Researcher: The target is a DUF4180 domain-containing protein from Bacteroidota: MYLQHYPAKILFALGETIRGNETIHLWLTENGYPEIAAFSNAVRGSSDAEQFLLKTHPSLAALDAAIDNNLKAYLWLKKNNLILYIIFADACRGKQQATDWLKSKNLDIFIHLAGIIRYYRENQYFDYHRKHF

The starting design is a 65-residue minibinder: SRRAERRARRRAYKRELRQRKRDLRRLVRADRAAAGLSNEGFDESEDPLLALLFNFRDASIAEPD

This is the structural model for those sequences.
């Protein structure tokens, strides 16, 4: 299942977990969305979550790595025709053309998520973790 | 004054939370409409996740002083 196929409430919940809501994070883990909870943790720097996603949800692992500008992950996404994920990663990294594309497709939830991820990345202490992809 | 500035920040934060709740409600109702479900009489508080999300003021509001 790809991100665009989750209910809006789940994607909204993902955004709140990236902001730091642990109650929502636990709910996702316990209520059938452990891959969404893991993606949130991976975006926030968890190596254990990245390892889990590499084994269970390689498209989410690639997306997380692309958000951190991993070129191999971008190539993997392109090979697998995951164009929305490429655009979303670019939007998370602040590329206005990607945000404009999302707006043109009425994908407001991905603009919302990209804004939350960008804010998190710009306002956290940098910790050098080598993402494995 | 600094007291007035703190009050303004708290009001702005509360406005942001109200906007997030409006956005969430809009998105959920659009999903339901796309699935052929009526939004008339829909009570978000009976969905366990939505109940948590609409109360996110309590879960995340402690940030501004």
């Amino acid at each position: 299942m790809y991100l665009q196929h989750y209910p809006a409430k789940i994607l909204f919940a993902l955004g709140e977990t990236i902001r730091g809501n642990e109650t929502i994070h636990l709910w996702l883990t316990e209520n059938g969305y452990p891959e969404i909870a893991a993606f949130s943790n991976a975006v926030r720097g968890s190596s254990d979550a990245e390892q889990f996603l590499l084994k269970t949800h390689p498209s989410l692992a690639a997306l997380d790595a692309a958000i951190d500008n991993n070129l191999k992950a971008y190539l993997w996404l392109k090979k697998n025709n995951l164009i929305l994920y490429i655009i979303f990663a670019d939007a998370c990294r602040g590329k206005q053309q990607a945000t404009d594309w999302l707006k043109s497709k009425n994908l407001d939830i991905f603009i919302h998520l990209a804004g939350i991820i960008r804010y998190y990345r710009e306002n956290q202490y940098f910790d050098y973790h080598r993402k494995h992809f | 004054s600094r007291r007035a500035e703190r009050r303004a920040r708290r009001r702005a934060y509360k406005r942001e939370l109200r906007q997030r709740k409006r956005d969430l409600r809009r998105l959920v109702r659009a999903d339901r409409a796309a699935a052929g479900l009526s939004n008339e009489g829909f009570d978000e508080s009976e969905d366990p996740l939505l109940a948590l999300l609409f109360n996110f003021r309590d879960a995340s509001i402690a940030e501004p002083d």

What does the site look like?

Modeller: All structures and effects here are predictions, with no binding measurements behind them. The binder's first helix lies against target Ala8, Phe12 and Arg19. Leucines on its second helix cover a patch around target Ala13, Ile24 and Trp27, and its loop residue Asp47 forms a salt bridge with target Lys9.

Researcher: Does the binder lose affinity with leucine in place of Arg20 and proline in place of Leu52?

Modeller: Yes, predicted affinity falls sharply. Arg20 touched target Arg19, and Leu52 covered target Thr23, Ile24 and Trp27. No reliable binding arrangement emerges, possibly because proline disrupts the second helix.

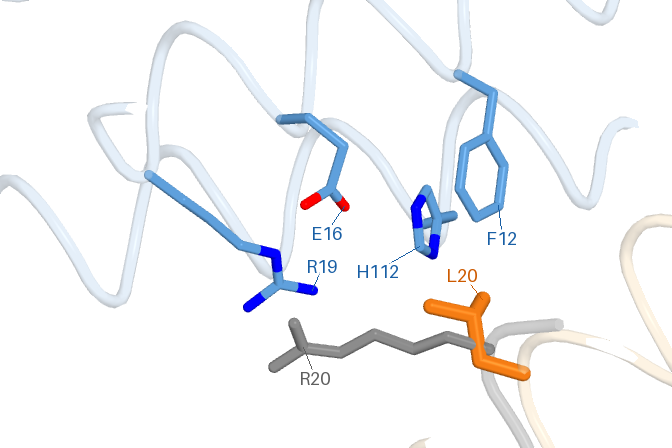
Leucine in place of Arg20, overlaid on the earlier pose near target Phe12 and Arg19, with the old side chain gray, the new orange and target residues blue. Only one of the repeated predictions is pictured each time, with dashes for its possible hydrogen bonds; a bond that most other predictions lack is treated as absent in the text.

Researcher: Assess proline in place of Arg22, tryptophan in place of Leu27 and methionine in place of Leu53.

Modeller: Likely to gain affinity, so this becomes the current lead. On the first helix, Leu27 only grazed the target, whereas tryptophan's broad ring meets target Phe12, Asp108, Ile109 and His112. That plausibly helps, though the binder also shifts and Met53 settles against target Phe12 and Ile24. Position 22 makes no lasting contact.

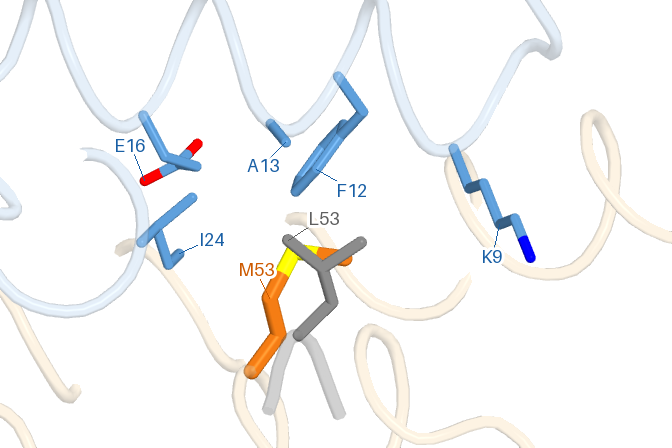
Methionine in place of Leu53, near target Phe12 and Ile24.

Researcher: Does tyrosine in place of Arg20, with serine in place of Asp65, lose or gain affinity?

Modeller: It loses much of its predicted affinity. Tyrosine keeps arginine's packing but not its salt bridge to target Glu16. Binder Tyr13 also loses its hydrogen bonds, and the tail trades target Lys131 for Gln124. No single cause stands out.

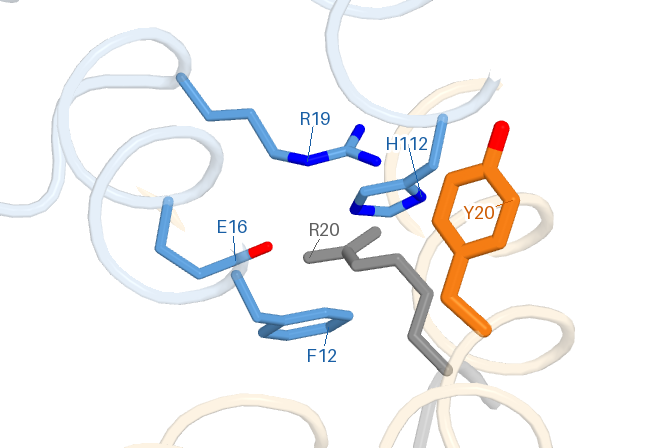
Tyrosine in place of Arg20, near target Phe12, Glu16 and Arg19.

Researcher: Is leucine in place of Met53, with methionine in place of Arg57, deleterious to binding?

Modeller: No, it is predicted to be advantageous, and both mutations carry forward. Leu53 adds target Ala13 to that position's contacts, while Met57 reaches target Phe12 where arginine had no stable partner. Wider nonpolar coverage by the second helix may explain the gain.

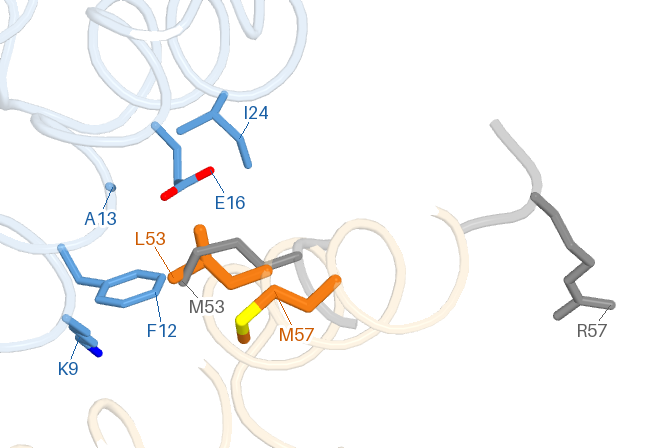
Leucine in place of Met53 and methionine in place of Arg57, near target Phe12 and Ala13.

Researcher: Does a candidate with glutamine in place of Asp47 and phenylalanine in place of Leu53 lose affinity?

Modeller: Yes, a large loss is predicted. Neutral glutamine gives up the salt bridge to target Lys9. Phe53 keeps leucine's partners, but its bulk may displace neighbouring Leu52, which leaves target Ile24 and Trp27.

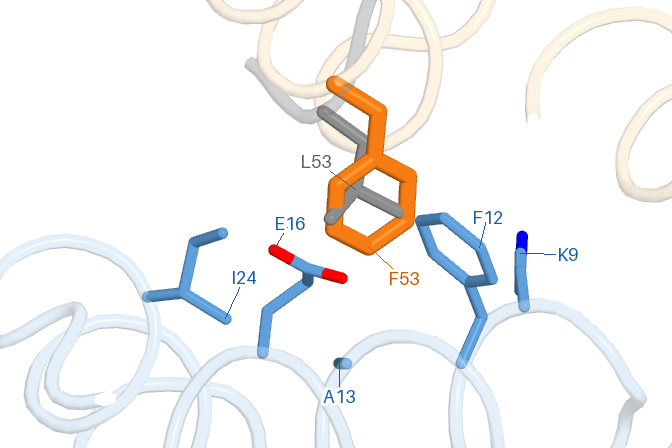
Phenylalanine in place of Leu53, near target Phe12, Ala13 and Ile24.

Researcher: Assess aspartate in place of Arg20 with tryptophan in place of Leu49.

Modeller: Predicted affinity probably holds, and the current lead stays. Reversing the charge moves the salt bridge from target Glu16 to Arg19, still leaving a like charge nearby. Trp49 leaves target Ala13 and reaches Leu28, Asn31 and Tyr33, without net benefit for the pair.

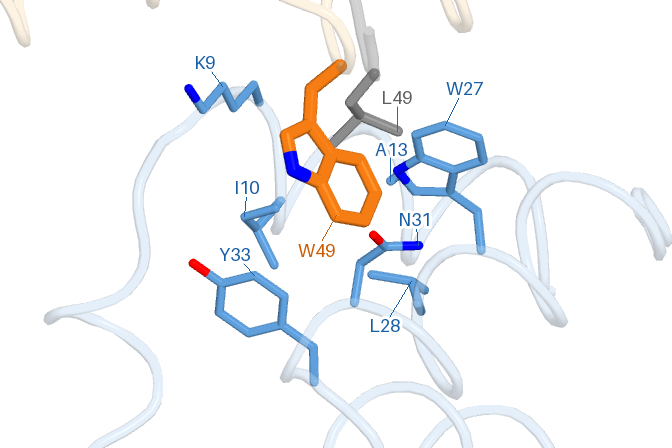
Tryptophan in place of Leu49, near target Trp27, Leu28 and Tyr33.

Researcher: Is affinity lost or gained with leucine in place of each of Tyr13, Phe56 and Asp65?

Modeller: It is lost in the prediction. Phe56, on the second helix, covered target Asn21, Thr23 and Ile24, whereas leucine meets only target Glu16. That may outweigh Leu13's new contact with target Tyr119. Position 65 stays unengaged.

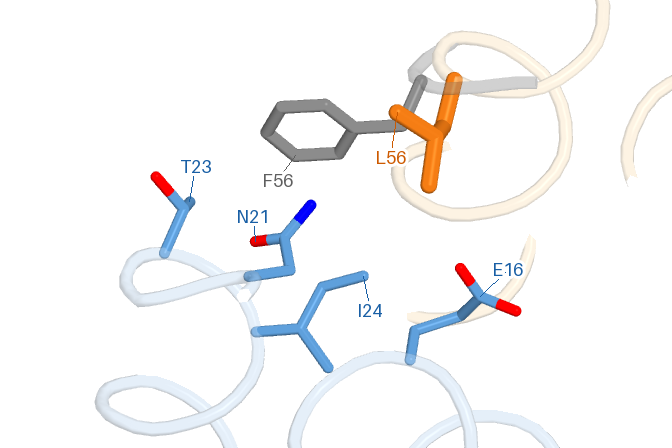
Leucine in place of Phe56, near target Glu16, Asn21 and Ile24.

Researcher: Are valine in place of Arg20, serine in place of Val28 and glutamine in place of Asp47 deleterious together?

Modeller: Yes, severely so in the model, which cannot place the binder with confidence. Val28 only brushed the target, but Arg20 and Asp47 paired with target Glu16 and Lys9. Removing both charges may contribute.

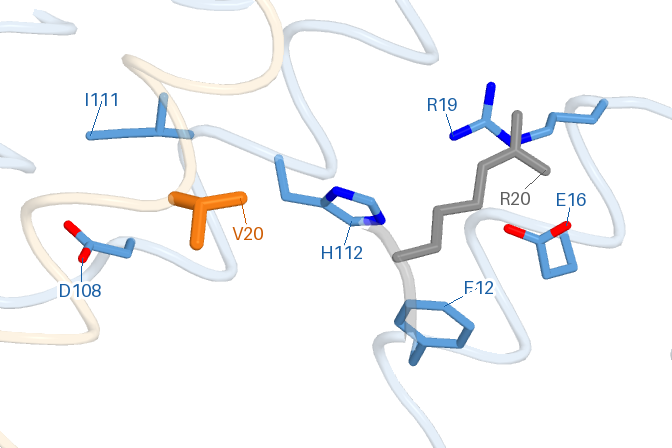
Valine in place of Arg20, overlaid on the earlier pose near target Glu16 and Arg19.

Researcher: Does affinity fall with tyrosine in place of binder Glu16, lysine in place of Arg20 and phenylalanine in place of Leu49?

Modeller: No, predicted affinity is preserved, though the current lead stays. Salt bridges to target Arg19 and Glu16 disappear, suggesting neither is essential. Lys20 still rests on target Phe12, and Phe49 adds target Ile24, perhaps compensating.

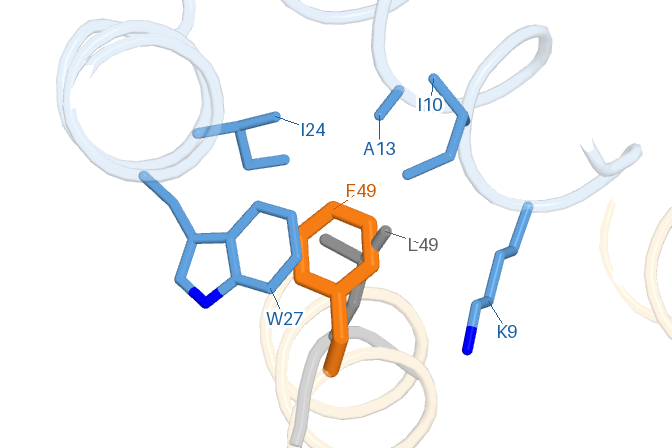
Phenylalanine in place of Leu49, near target Ile10, Ile24 and Trp27.

Researcher: Assess valine in place of Leu49 with proline in place of Leu50.

Modeller: A large loss of affinity is expected. The shorter valine misses target Ile10 and Ala13, and proline drops Leu50's contact with target Lys9. Binder residues 53, 56 and 57 also lose contacts, suggesting a poorly seated second helix.

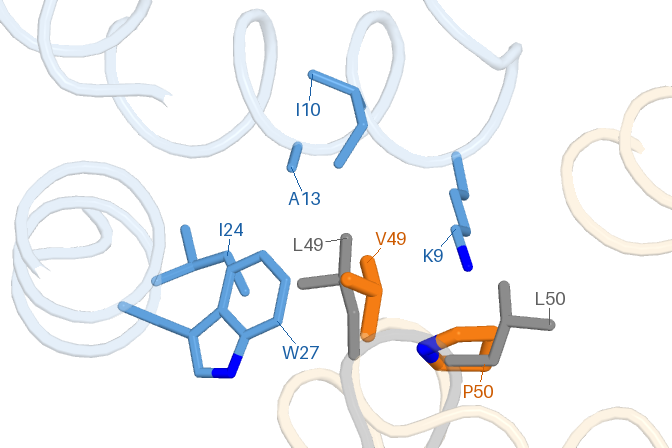
Valine in place of Leu49 and proline in place of Leu50, near target Lys9 and Trp27.

Researcher: Does arginine in place of Pro22, with glutamine in place of Ser60, lose or gain affinity?

Modeller: It gains predicted affinity and becomes the current lead. The contacts don't explain why: neither position engages the target steadily, and binder Glu16 loses its salt bridge. Removing proline may stabilize the first helix by restoring a backbone hydrogen bond.

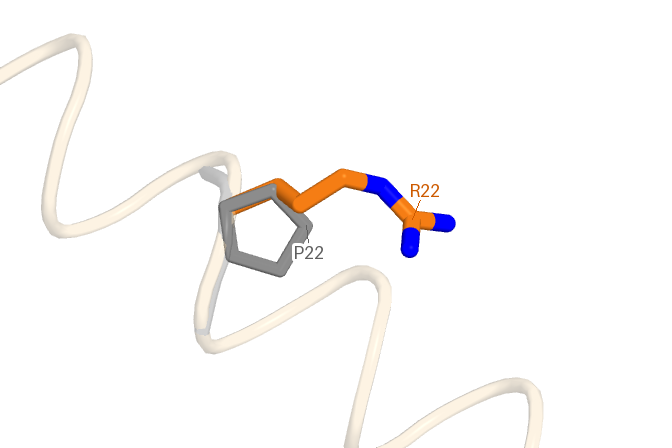
Arginine in place of Pro22, with no target residue close enough to draw.

Researcher: Is lysine in place of binder Trp27, with phenylalanine in place of Asp31, deleterious?

Modeller: Yes, it is predicted to be strongly deleterious. Lysine hydrogen-bonds to target His112 but abandons Asp108 and Ile109. Phenylalanine cannot reproduce Asp31's hydrogen bond to the target's Ala8 backbone. The binder shifts, perhaps because two first-helix anchors weaken together.

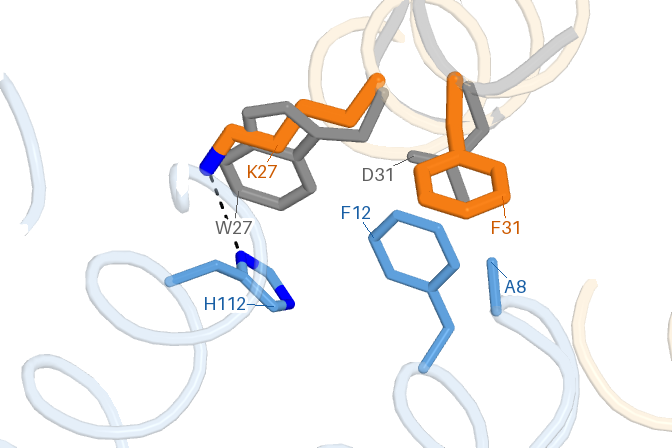
Lysine in place of Trp27 and phenylalanine in place of Asp31, near target Ala8, Phe12 and His112, with the old binder overlaid on the new pose.

Researcher: Does a candidate with glutamine in place of Leu52 and aspartate in place of Leu53 lose affinity?

Modeller: Yes, computed affinity drops steeply. The leucines covered nonpolar target residues Phe12, Ala13, Ile24 and Trp27. Glutamine merely skims the last of these, and aspartate holds no contact, probably because burying polar groups there costs hydration without supplying partners.

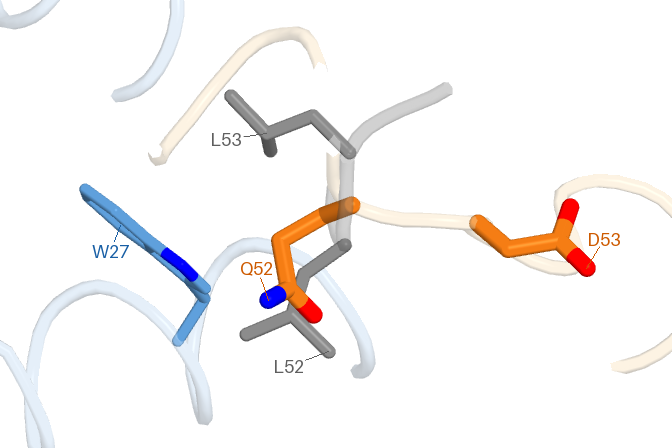
Glutamine in place of Leu52 and aspartate in place of Leu53, near target Trp27, with the old binder overlaid on the new pose.

Researcher: Assess glutamine in place of Arg20, glycine in place of Asp47 and arginine in place of Met57.

Modeller: It is expected to lose affinity. Gln20 hydrogen-bonds to target Arg19, and Arg57 pairs with target Glu16, though close to that positive Arg19. These additions apparently cannot offset the losses, which include Asp47's salt bridge to target Lys9 and some packing elsewhere.

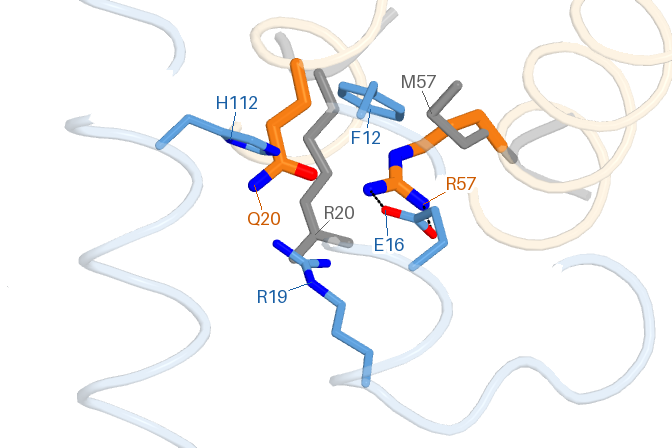
Glutamine in place of Arg20 and arginine in place of Met57, near target Glu16 and Arg19.

Researcher: Is affinity lost or gained with valine in place of Arg20, glutamate in place of Leu24 and phenylalanine in place of Leu49?

Modeller: Predicted affinity falls heavily, leaving no dependable pose. Arg20 and Leu24 both lay against target Phe12, so shortening one and charging the other may spoil that packing. Phe49, tolerated in an earlier combination, is a less likely cause.

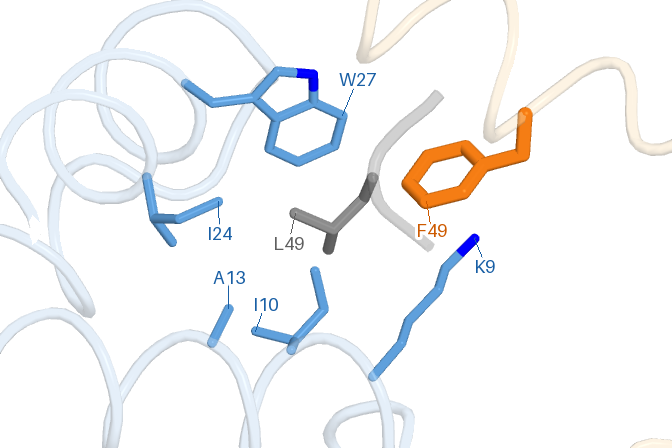
Phenylalanine in place of Leu49, overlaid on the earlier pose near target Ile10 and Trp27.

Researcher: Are phenylalanine in place of binder Trp27, methionine in place of Leu53 and glutamine in place of Phe56 deleterious?

Modeller: No, together they are predicted to be neutral, and the current lead stays. Phe27 keeps tryptophan's packing without its hydrogen bond to target Asp108. Met53 retains most of leucine's partners, and Gln56 trades packing for a hydrogen bond to target Asn21.

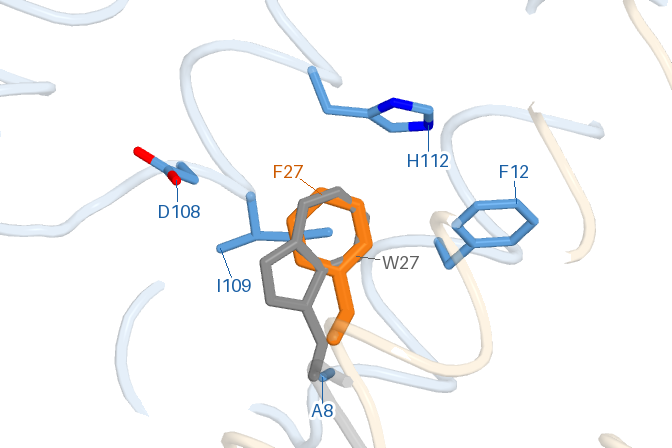
Phenylalanine in place of binder Trp27, near target Phe12, Ile109 and His112.

Researcher: Does the binder lose affinity with isoleucine in place of Asp31 and methionine in place of Phe56?

Modeller: Yes, modelled affinity is lost. Methionine keeps the ring's partners, but isoleucine forfeits the hydrogen bond to the target's Ala8 backbone. That seems the likelier cause, although Leu53 also loses some packing.

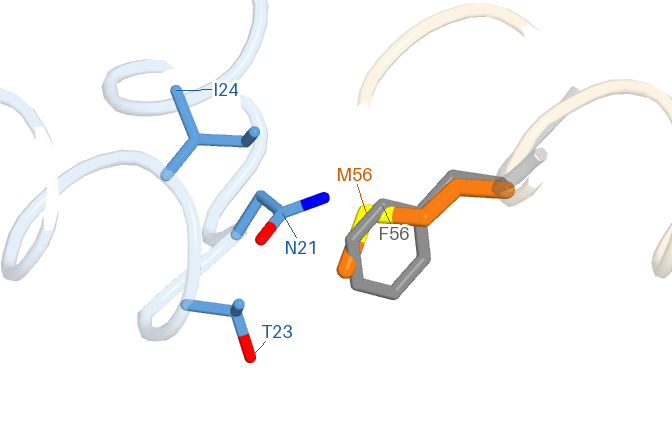
Methionine in place of Phe56, near target Asn21, Thr23 and Ile24.

Researcher: Assess valine in place of Leu24, glycine in place of Asp31 and phenylalanine in place of Leu53.

Modeller: Much weaker binding is expected. Valine still reaches target Phe12, but glycine lets go of target Ala8, and Phe53 loses target Phe12 and Ala13. Both helices probably fit less well.

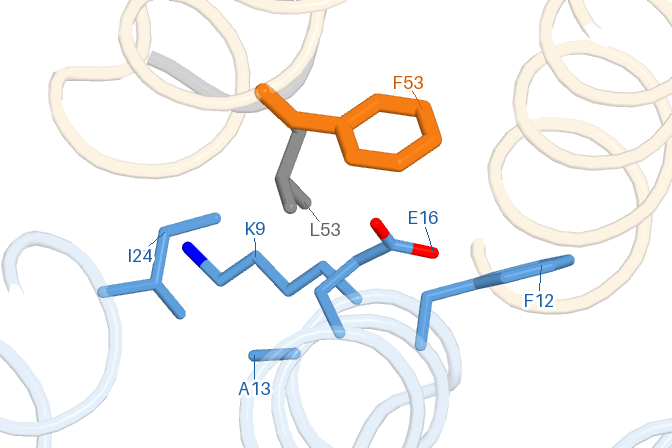
Phenylalanine in place of Leu53, near target Phe12, Glu16 and Ile24.

Researcher: Which candidate is best overall?

Modeller: The current lead, with tryptophan in place of Leu27, methionine in place of Arg57 and glutamine in place of Ser60. Positions 22 and 53 are back to their original residues. It is predicted to bind far better than the start: SRRAERRARRRAYKRELRQRKRDLRRWVRADRAAAGLSNEGFDESEDPLLALLFNFMDAQIAEPD

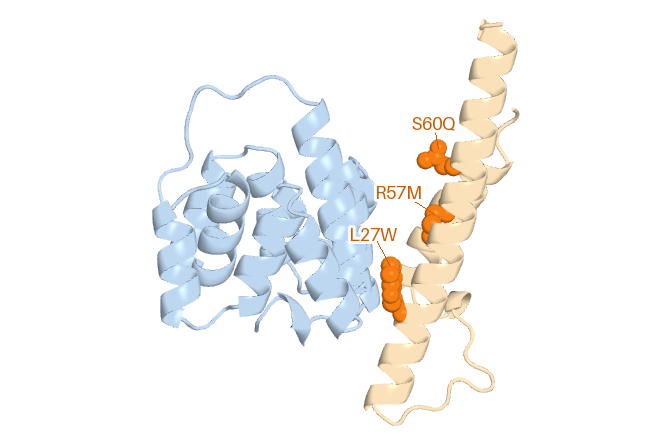
The final complex, with the target pale blue, the binder pale orange and side chains that differ from the start as orange spheres.

Researcher: What does this target want from a binder?

Modeller: The predictions favor nonpolar coverage of target Phe12, Ala13, Ile24 and Trp27, supplied by binder Leu24, Leu49, Leu52, Leu53, Phe56 and Met57. They also favor an aromatic ring at binder position 27, reaching target Ile109 and His112, and two polar anchors: Asp31 for the target's Ala8 backbone and Asp47 for its Lys9.

On the binder, position 49 appears to accept larger rings, whereas 53 suits leucine or methionine. Position 20 tolerates lysine or aspartate in some combinations, while every candidate with an uncharged residue there fares worse. The predictions argue against helical prolines, polar groups at 24, 52 or 53, and removing either aspartate anchor. Because the mutations come in groups, each preference remains an inference.